# Seminar Notes: Redesigning a Minibinder for the Ferrichrome Receptor FcuA

Our target is the ferrichrome receptor FcuA from Luteibacter sp., and the chain we work with may be one domain of it.

Target sequence: MSLFGEPMHGLRLLGGLTYIDARLRKTPDGVNEGNPATGVPNYLAKLNVEWDVPGVPGLTLTGRVTRMSKQYVNPTNTLSIPGYTLWDAGARYAMKVGGKDVTLRASVANLTNKAYWASASYLSPGVYLGAPRTVLLSASMDF

Starting binder, 64 residues: GRLDIWLLVREDPAILAIYLEDRDGNRYLQVWRWNLNTDDPPEELVPNEPGAPRPDPDDLYQYP

The two are predicted to dock like this:
């Protein structure tokens, strides 16, 4: 499920929710039958928010929250990686330089420096550490 | 034409990506990485090759 809207002047929302109910079926002798499938979280939710700052033309503040539910890494569901919530924030500034459109951006991913496990694939036991707090700086120009 | 410069700052890897689309529509992309915990020089991950697509900035976090 996805959503996009501008509920107020200068405020934009973009969000998505994915829900998955994957379970083991027709297991030998019913062993683990009905257990959640490994490497498949029940849900993933994201919400992106942008706000054009009143009185400062060209300045937009941004935010994102991401929620991943826990997931199991074995068929008996005795081992799991915990769910997590990540917060990102940023700003961009649009301006003219010599008649050309220039956009400057700065953002911080994982504001709270949450330690979390990222799953690489449900087909593989590859689990790796999620990225720590990371700063992204950018400049772009149309010419 | 279009010029994009991205700098992703973390201890390992830090990423610099530069994308250029000239006025004729030719596309160029260069990506470097380095480990800020060492004195090693940056490593070129994506050499400047013609025809490279403009990257999604969210994919920059995915470089090893």
């Amino acid at each position: 499920m996805s959503l996009f809207g501008e509920p107020m002047h200068g405020l934009r929302l973009l969000g998505g929710l994915t829900y998955i109910d994957a379970r083991l079926r027709k297991t030998p002798d019913g062993v683990n039958e009905g257990n959640p499938a490994t490497g498949v979280p029940n849900y993933l939710a994201k919400l992106n928010v942008e706000w054009d700052v009143p009185g400062v033309p060209g300045l937009t503040l941004t935010g994102r929250v991401t929620r991943m539910s826990k997931q199991y890494v074995n068929p008996t569901n005795t081992l799991s990686i915990p769910g997590y919530t990540l917060w990102d924030a940023g700003a961009r500034y649009a301006m003219k330089v010599g008649g050309k459109d220039v956009t400057l951006r700065a953002s911080v991913a994982n504001l709270t420096n949450k330690a979390y496990w990222a799953s690489a694939s449900y087909l593989s036991p590859g689990v790796y550490l999620g990225a720590p707090r990371t700063v992204l700086l950018s400049a772009s120009m149309d010419f | 034409g279009r010029l994009d410069i991205w700098l992703l700052v973390r201890e390992d890897p830090a990423i610099l990506a530069i994308y250029l689309e000239d006025r004729d529509g030719n596309r160029y992309l260069q990506v470097w990485r380095w480990n800020l915990n060492t004195d090693d020089p940056p490593e070129e991950l994506v050499p400047n090759e013609p025809g490279a697509p403009r990257p999604d900035p969210d994919d920059l976090y995915q470089y090893p």

Every structure and every verdict on binding in this talk is computed from a modelled interface, not measured at the bench.

## 1. Glutamate in place of Arg10

The first mutant has a single mutation, glutamate in place of Arg10, near the end of the binder's first strand. According to the prediction, it makes the binder no better or worse at holding the target. The starting design remains the current lead.

In the lead, the binder's Arg10 rests against the target's Thr134. Glu10 keeps that contact and adds the target's Pro132, while the binder's Leu8 picks up the target's Leu136. The charge has flipped from positive to negative, yet both target neighbours are uncharged. That may be why the swap costs so little.

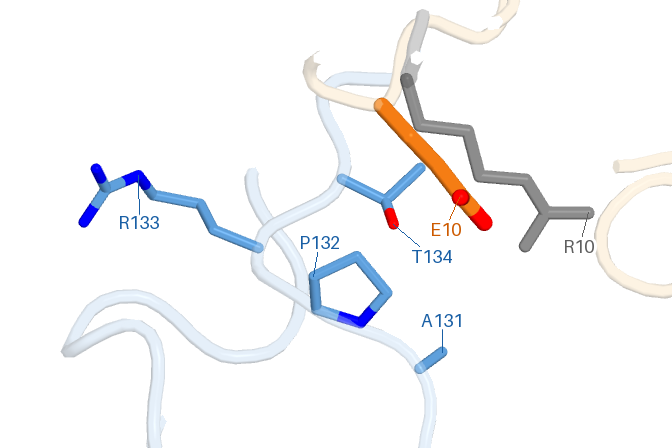
Glutamate (orange) in place of Arg10 (gray), with the target's Ala131, Pro132, Arg133 and Thr134 in blue. Each close-up shows one of several predicted models, with close polar atoms joined by dashes; the text counts only contacts that most of the models share.

## 2. Tryptophan in place of Arg2, arginine in place of Glu21

Now two mutations together: tryptophan in place of Arg2, at the start of strand 1, and arginine in place of Glu21, on strand 2. The pair seems to hurt, by the model's estimate, and the lead stays put.

Arg2 forms a salt bridge with the target's Asp142, though it also sits near a like charge, the target's Arg105. Trp2 gives up the salt bridge and lies instead against the target's Ser140, Met141 and Asp142. Residue 21 grazes the target's Phe143 both before and after. The binder's Asp4 gains a hydrogen bond to Ser140. So we trade charge for aromatic surface at position 2, but with two mutations at once we can't say which one carries the cost.

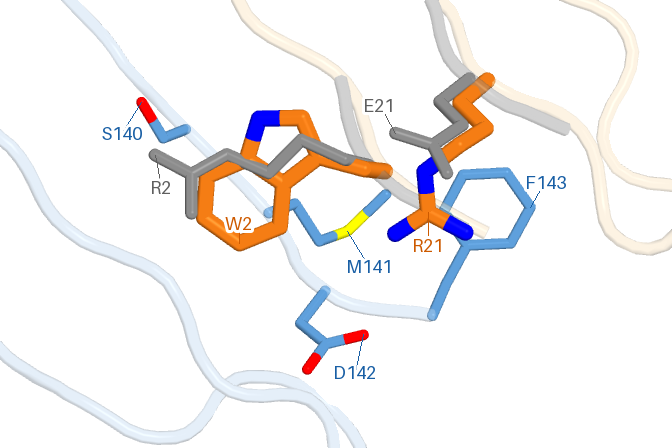
Tryptophan in place of Arg2 and arginine in place of Glu21, with the target's Ser140, Met141, Asp142 and Phe143.

## 3. Tryptophan in place of Arg2, glutamine in place of Arg10, valine in place of Pro64

Here we have three mutations: tryptophan in place of Arg2, glutamine in place of Arg10, and valine in place of Pro64, at the chain's very end. With all three in place, the binder is predicted to match the current lead, which therefore stays as it is.

Trp2 makes the same trade as before, losing the salt bridge to Asp142 and covering Ser140, Met141 and Asp142. Gln10 touches the target's Pro132 and Thr134 and also hydrogen-bonds to Thr134, which suits a polar, uncharged side chain. Residue 64 has no steady contact either way. Asp4 again gains its hydrogen bond to Ser140, while the binder's Tyr61 lets go of the target's Ala109. My inference is that these gains and losses roughly cancel.

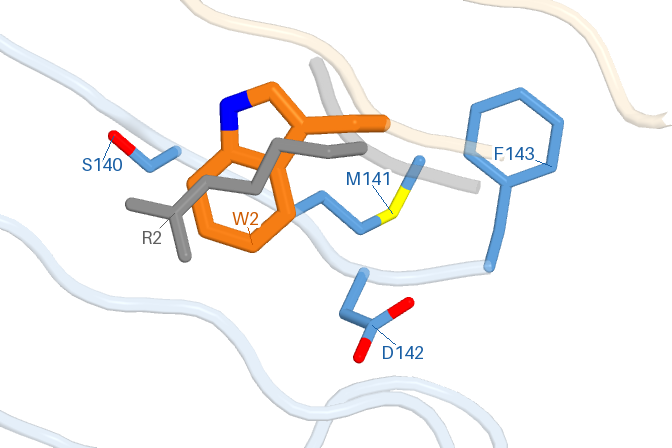
Tryptophan in place of Arg2, beside the target's Ser140, Met141, Asp142 and Phe143.

## 4. Valine in place of Ile5, tyrosine in place of Leu7

We move to the middle of strand 1, with valine in place of Ile5 and tyrosine in place of Leu7. Relative to the current lead, the two together make the predicted interaction with the target weaker, so neither is kept.

The backbone pairing survives: residue 5 still hydrogen-bonds to the backbone of the target's Ala139, and residue 7 to that of Leu137. Tyr7 also still rests on the Leu137 side chain. Leu8 and Arg10 even gain contacts, with Leu136 and Pro132. What changes is character. Valine is smaller than isoleucine, and tyrosine brings a polar hydroxyl to a greasy neighbour. Either could be the problem, and this mutant doesn't separate them.

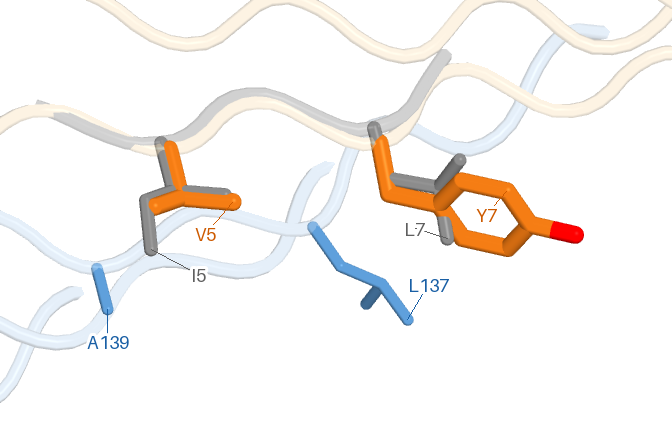
Tyrosine in place of Leu7 and valine in place of Ile5, with the target's Leu137 and Ala139.

## 5. Phenylalanine in place of Arg2, valine in place of Asp22

Back to position 2, this time with phenylalanine in place of Arg2, plus valine in place of Asp22 on strand 2. My guess, following the model, is that this pair weakens binding. The lead is unchanged.

Phe2 loses the salt bridge to Asp142 and settles on Ser140 alone. Val22 drops the faint touch that Asp22 had on Phe143. There are small gains: Leu3 reaches Met141, Asp4 reaches Ser140 and Arg10 reaches Pro132. But the binder's Leu20 and Arg23 both come off Phe143, and Tyr61 comes off Ala109. The likeliest reason is that lost cover over Phe143, a large nonpolar residue, though we can't assign it to one mutation.

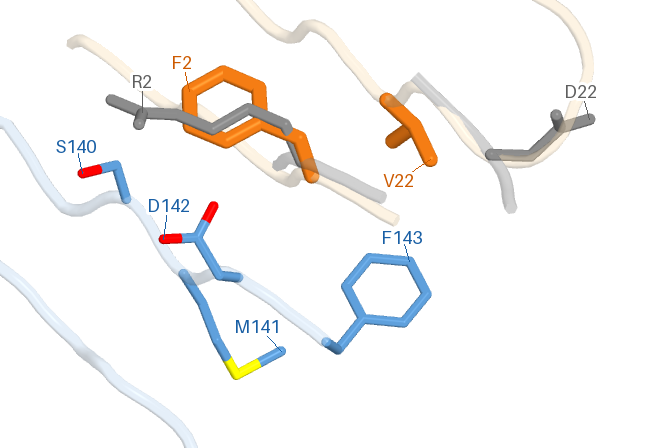
Phenylalanine in place of Arg2 and valine in place of Asp22, near the target's Ser140, Met141, Asp142 and Phe143.

## 6. Tyrosine in place of Trp6, glutamine in place of Arg10, valine in place of Pro64

This mutant combines tyrosine in place of Trp6, on strand 1, with glutamine in place of Arg10 and valine in place of Pro64. According to the prediction, the three make the binder better at holding the target. It becomes the current lead, and all three mutations carry forward.

Trp6 lies across the target's Leu136 and Ser138, while Tyr6 keeps only Ser138. Gln10 touches Pro132 and Thr134 and hydrogen-bonds to Thr134, Asp4 gains its bond to Ser140, and Tyr61 loses Ala109. We have seen most of this already, because mutant 3 has the same changes at 10 and 64 and only draws level. That makes Tyr6 a suspect for the gain, perhaps because its hydroxyl suits a polar serine, but it isn't proof.

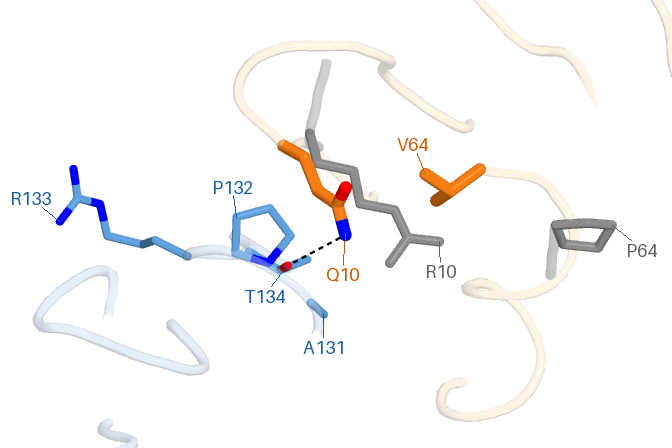
Glutamine in place of Arg10 and valine in place of Pro64, with the target's Ala131, Pro132, Arg133 and Thr134.

## 7. Alanine in place of Val9, alanine in place of Gln10

Next we trim two neighbours at the end of strand 1, with alanine in place of Val9 and alanine in place of Gln10. The double change seems to do nothing, as far as the model can tell. The lead keeps Val9 and Gln10.

Ala9 holds the backbone hydrogen bond to the target's Val135. Ala10, much smaller and without a polar group, loses the hydrogen bond to Thr134 and only skims Pro132, Arg133 and Thr134. Meanwhile Leu8 gains Leu136 and Tyr61 regains Ala109. Those gains may offset the loss, so the bond from Gln10 doesn't look indispensable.

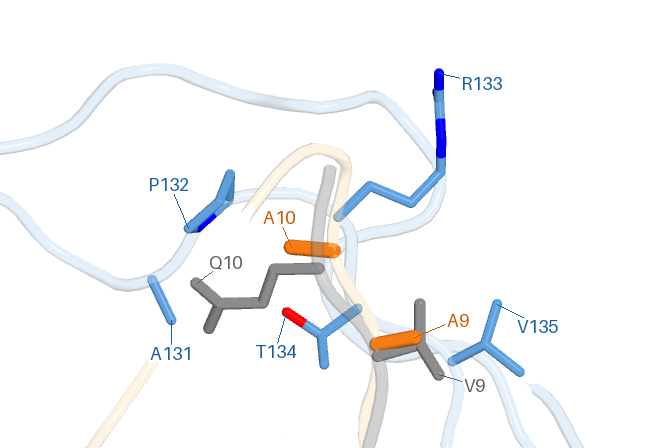
Alanine in place of Gln10 and of Val9, with the target's Ala131, Pro132, Arg133, Thr134 and Val135.

## 8. Tryptophan in place of Arg2

A single mutation now, and a familiar one: tryptophan in place of Arg2, in the new background. With it in place, the binder is predicted to outperform the current lead. It takes over as lead, and Trp2 is carried forward.

Arg2 leaves behind a hydrogen bond to Ser140 and a salt bridge with Asp142. Trp2 makes only light contact with Met141, Asp142 and Phe143. However, the binder's Arg54, in a loop, now forms its own salt bridge with Asp142, and Leu8 gains Leu136. So the charge pairing may be preserved by another residue while tryptophan adds nonpolar surface.

There is a useful comparison here. This design differs from mutant 3 only in having Tyr6 rather than Trp6. Mutant 3 merely equals the start, and this one is ahead of it, so tyrosine at 6 appears to help, at least alongside Trp2.

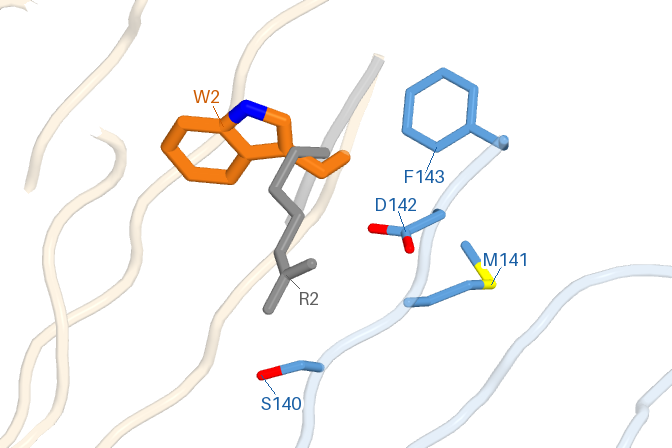
Tryptophan in place of Arg2 in the newer background, with the target's Ser140, Met141, Asp142 and Phe143.

## 9. Arginine in place of Trp2, phenylalanine in place of Leu7

This one puts arginine in place of Trp2 and adds phenylalanine in place of Leu7. Relative to the current lead, the pair makes the predicted interaction much weaker, and the lead stands.

Arg2 recovers its hydrogen bond to Ser140 and its salt bridge with Asp142, but Arg54 loses its own bridge to that same aspartate. Phe7 keeps both the backbone bond and the side-chain contact at Leu137. Tyr6 gains Leu136, and Val9 gains the Val135 side chain. Giving up tryptophan's nonpolar surface may contribute, but the contacts don't explain so large a drop.

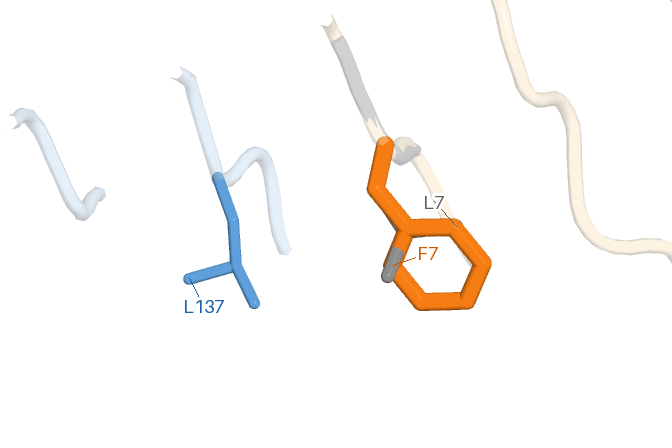
Phenylalanine in place of Leu7, with the target's Leu137.

## 10. Valine in place of Pro13, glutamate in place of Gln30

We leave the interface altogether: valine in place of Pro13, on strand 2, and glutamate in place of Gln30, on strand 3. My guess, on the model's evidence, is that this pair strengthens binding. It becomes the current lead, with both mutations kept.

Neither residue has steady contact with the target, before or after. Elsewhere, the binder's Glu11 gains Pro132, while Leu8 loses Leu136 and Gln10 loses its packing on Thr134, though not its hydrogen bond. That is hardly a clear profit. Any benefit is probably indirect, through the binder's own fold, and the contacts don't reveal it.

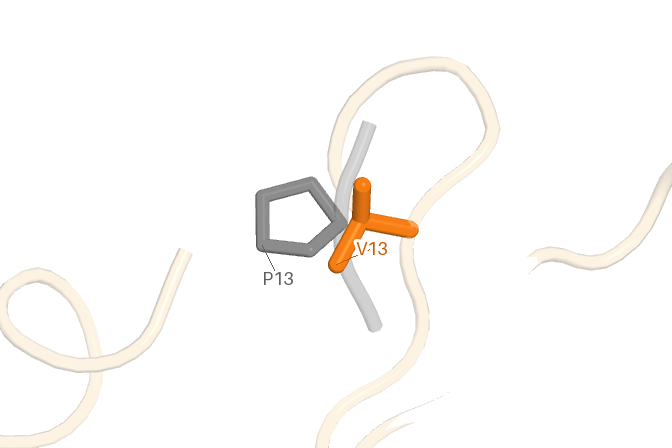
Valine in place of Pro13, with no target residue close enough to be drawn.

## 11. Valine in place of Leu3, threonine in place of Leu7, isoleucine in place of Glu11

Three mutations along strand 1 and just past it: valine in place of Leu3, threonine in place of Leu7, and isoleucine in place of Glu11. According to the prediction, together they make the binder far worse at holding the target. We return to the lead.

Val3 keeps its backbone bond to Met141 and even gains contact with that side chain. Ile11 stays on Pro132. Leu8 and Gln10 pick up Leu136 and Thr134. The one clear loss is at position 7, where Thr7 keeps the backbone bond to Leu137 but no longer covers its side chain. Threonine is smaller and more polar than leucine, so this is a plausible cause, though not an isolated one.

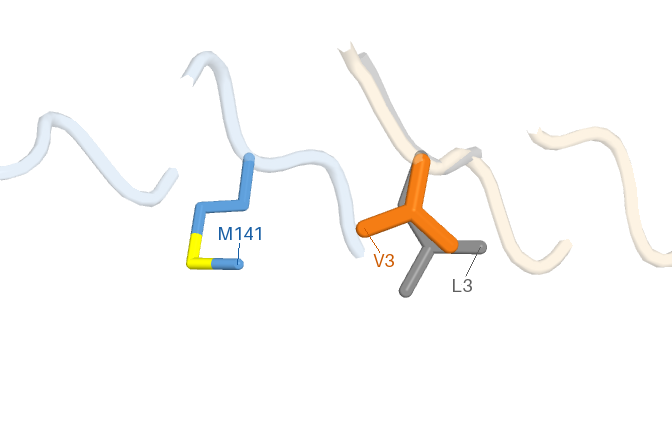
Valine in place of Leu3, with the target's Met141.

## 12. Arginine in place of Leu7, tyrosine in place of Gln10, methionine in place of Leu60

Again three: arginine in place of Leu7, tyrosine in place of Gln10, and methionine in place of Leu60, on the helix. The combination seems to hurt badly in the computed ranking, and none of it is kept.

In the lead, Leu7 covers Leu137, Gln10 touches Pro132 and bonds to Thr134, and Leu60 just brushes Leu136. For the mutant, the model can't settle on a trustworthy placement, so there are no new contacts to read. A charged arginine facing the nonpolar Leu137 is an obvious suspect, but the other two changes can't be cleared.

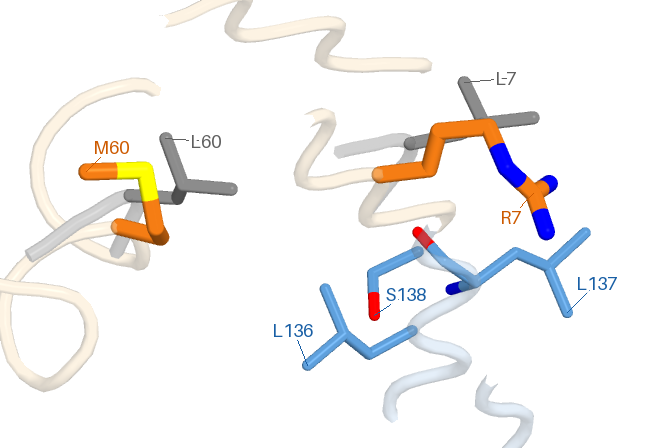
Arginine in place of Leu7 and methionine in place of Leu60, laid onto the earlier design's pose, with the target's Leu136, Leu137 and Ser138.

## 13. Phenylalanine in place of Leu20

One mutation on strand 2: phenylalanine in place of Leu20. With it in place, the binder is expected to match the current lead, so Leu20 stays.

Leu20 rests on the target's Phe143, and so does Phe20. Both side chains are large and nonpolar, which probably makes them interchangeable against an aromatic neighbour.

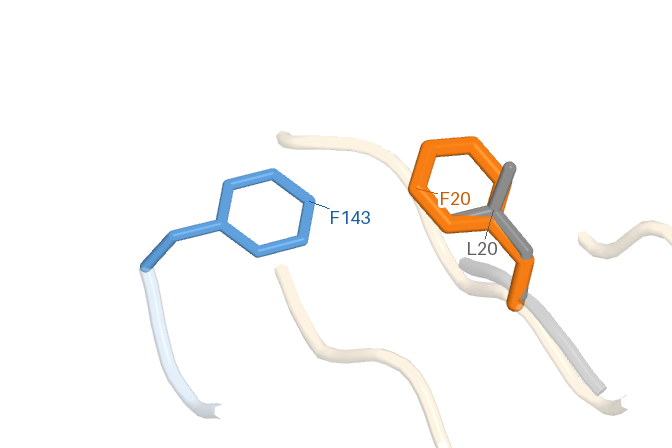
Phenylalanine in place of Leu20, with the target's Phe143.

## 14. Histidine in place of Gln10

Another single mutation, histidine in place of Gln10. Relative to the current lead, it makes the predicted interaction far weaker, and Gln10 remains.

This is a puzzle. His10 still touches Pro132, still hydrogen-bonds to Thr134, and adds the target's Ala131. Leu8 gains Leu136 as well. On paper nothing is lost, so the contacts don't account for the result. It's a good reminder that counting contacts is not the same as predicting binding.

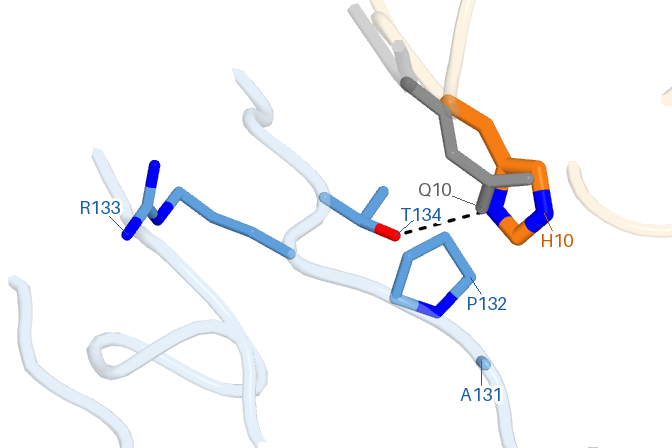
Histidine in place of Gln10, with the target's Ala131, Pro132, Arg133 and Thr134.

## 15. Valine in place of Gly1, tyrosine in place of Trp2, leucine in place of Glu11

This mutant takes valine in place of Gly1, tyrosine in place of Trp2, and leucine in place of Glu11. My guess, again from the model, is that the set weakens binding severely. The lead holds.

Val1 keeps the backbone bond to Phe143 and now leans on its side chain too. Tyr2 sits on Ser140 and Asp142, and Leu11 stays on Pro132. But Leu20 and Arg23 both leave Phe143, and Arg54 loses its salt bridge with Asp142. Those losses are the likely trouble, whichever mutation provokes them.

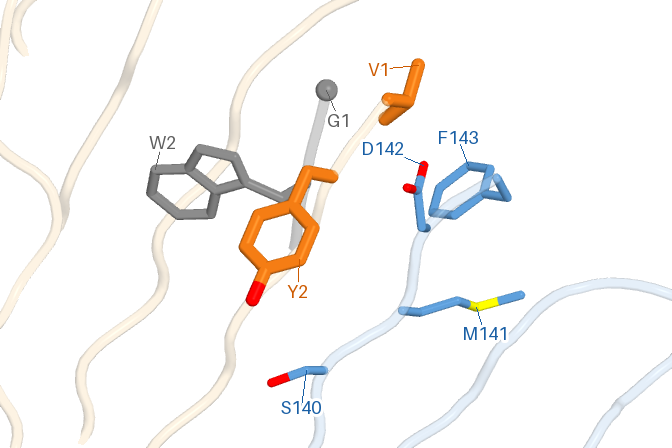
Valine in place of Gly1 and tyrosine in place of Trp2, with the target's Ser140, Met141, Asp142 and Phe143.

## 16. Arginine in place of Gly1, methionine in place of Leu8

Two mutations on strand 1: arginine in place of Gly1 and methionine in place of Leu8. According to the prediction, they make the binder worse at holding the target, so the lead is unchanged.

Arg1 keeps its backbone bond to Phe143 and covers the side chain, but Arg23 comes off that residue. Met8 holds Thr134 and adds Leu136, just as the binder's Pro57 lets Leu136 go. Trp2 settles more firmly on Ser140, Met141 and Asp142, while Arg54 loses its salt bridge. That lost charge pairing may outweigh the new contacts.

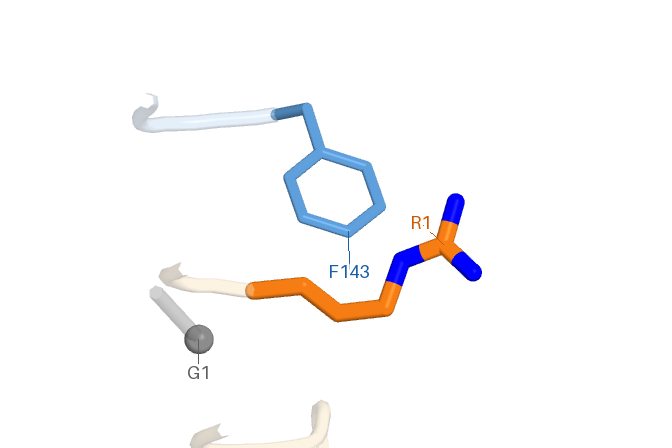
Arginine in place of Gly1, with the target's Phe143.

## 17. Valine in place of Leu7, arginine in place of Leu8, glutamate in place of Gln10

Three mutations close together: valine in place of Leu7, arginine in place of Leu8, and glutamate in place of Gln10. The trio seems to hurt a great deal, by the model's reckoning, and is dropped.

Val7 keeps its backbone bond but is too small to maintain the contact with Leu137's side chain. Arg8 stays on Thr134, and Glu10 keeps Pro132 but loses the hydrogen bond to Thr134. Trp2 gains Ser140, Met141 and Asp142, yet Arg54's salt bridge, Pro57's hold on Leu136 and Tyr61's on Thr134 all go. The shrinking nonpolar contact is a reasonable explanation, shared among three changes.

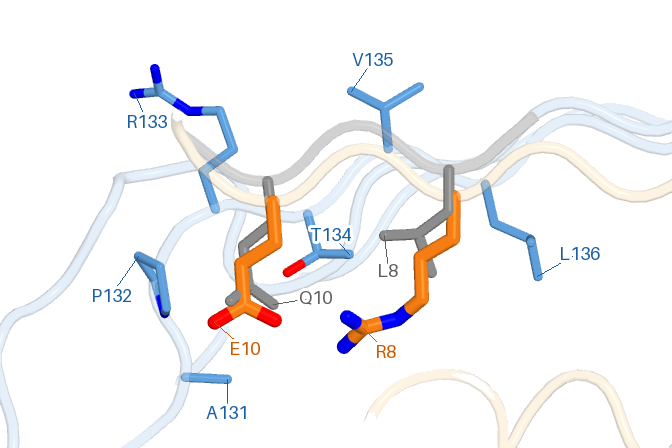
Glutamate in place of Gln10 and arginine in place of Leu8, with the target's Ala131, Pro132, Arg133, Thr134, Val135 and Leu136.

## 18. Phenylalanine in place of Leu7

Phenylalanine in place of Leu7 returns, this time on its own. With it in place, the binder is predicted to match the current lead, and Leu7 is retained.

Phe7 keeps the backbone bond and the side-chain contact at Leu137, and Leu8 gains Leu136. Like leucine, phenylalanine is large and nonpolar, which probably suits Leu137 equally well. This also suggests that Phe7 alone is not what sinks mutant 9, although the background there is slightly different.

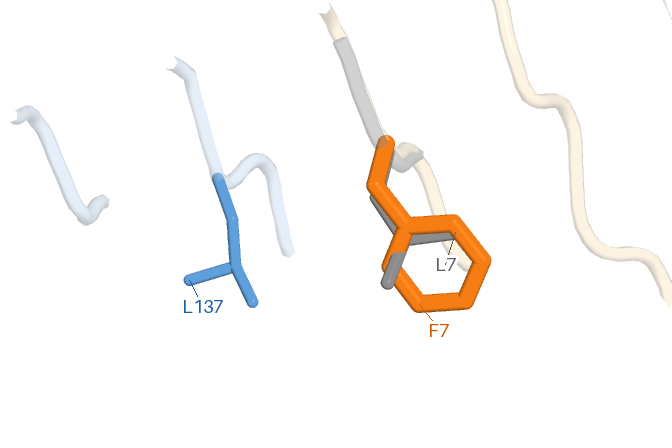
Phenylalanine in place of Leu7 on its own, with the target's Leu137.

## 19. Aspartate in place of Leu3, histidine in place of Tyr6, valine in place of Arg23

Three mutations once more: aspartate in place of Leu3, histidine in place of Tyr6, and valine in place of Arg23, in a loop. Relative to the current lead, they make the predicted interaction far weaker, and none is adopted.

Asp3 keeps its backbone bond to Met141 and sits against Met141 and Phe143. His6 only grazes Leu137, Ser138 and Ser140, where Tyr6 has a solid contact with Ser138. Val23 stays on Phe143, Trp2 gains Asp142, and Arg54 loses its salt bridge there. A negative charge beside two nonpolar side chains is a likely cost, but the three changes remain tangled.

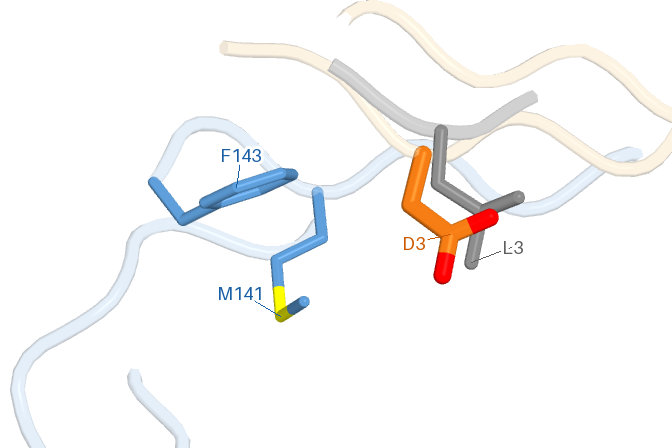
Aspartate in place of Leu3, with the target's Met141 and Phe143.

## The best design

The overall best is the lead set by mutant 10. It carries Trp2, Tyr6, Gln10, Val13, Glu30 and Val64, and it is predicted to bind far better than the starting design.

Final sequence: GWLDIYLLVQEDVAILAIYLEDRDGNRYLEVWRWNLNTDDPPEELVPNEPGAPRPDPDDLYQYV

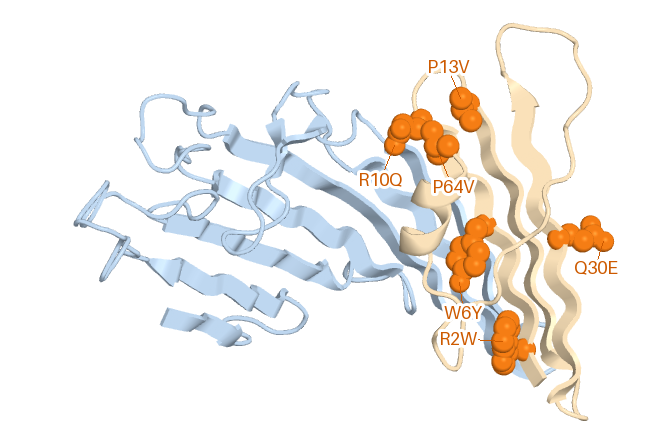
The whole final complex, with the target in pale blue, the binder in pale orange, and the side chains that differ from the start as orange spheres.

## What this target wants from a binder

The predictions favor a first strand that pairs with the target's edge. Binder residues 1, 3, 5, 7 and 9 make backbone hydrogen bonds to Phe143, Met141, Ala139, Leu137 and Val135. Those bonds survive in losing mutants too, so pairing alone isn't enough.

Position 7 needs a large nonpolar side chain over Leu137. Leucine and phenylalanine do equally well, while every set containing tyrosine, threonine, valine or arginine there falls behind. Position 20 likewise accepts leucine or phenylalanine against Phe143.

Position 6 favors tyrosine beside Ser138, and position 2 favors tryptophan once that tyrosine is present. Arg54 can then pair with Asp142. That salt bridge is worth protecting, though keeping it guarantees nothing.

At position 10, glutamine is the safe choice. Alanine is tolerated alongside alanine at 9, and glutamate is tolerated in the starting design but not in the later triple. Avoid histidine, which fails alone for reasons the contacts don't show.

Be wary of aspartate at 3, arginine at 8, and replacements for Gly1, bearing in mind that each was tested only in company. And don't ignore positions away from the interface: the joint change at 13 and 30 is predicted to help without touching the target at all.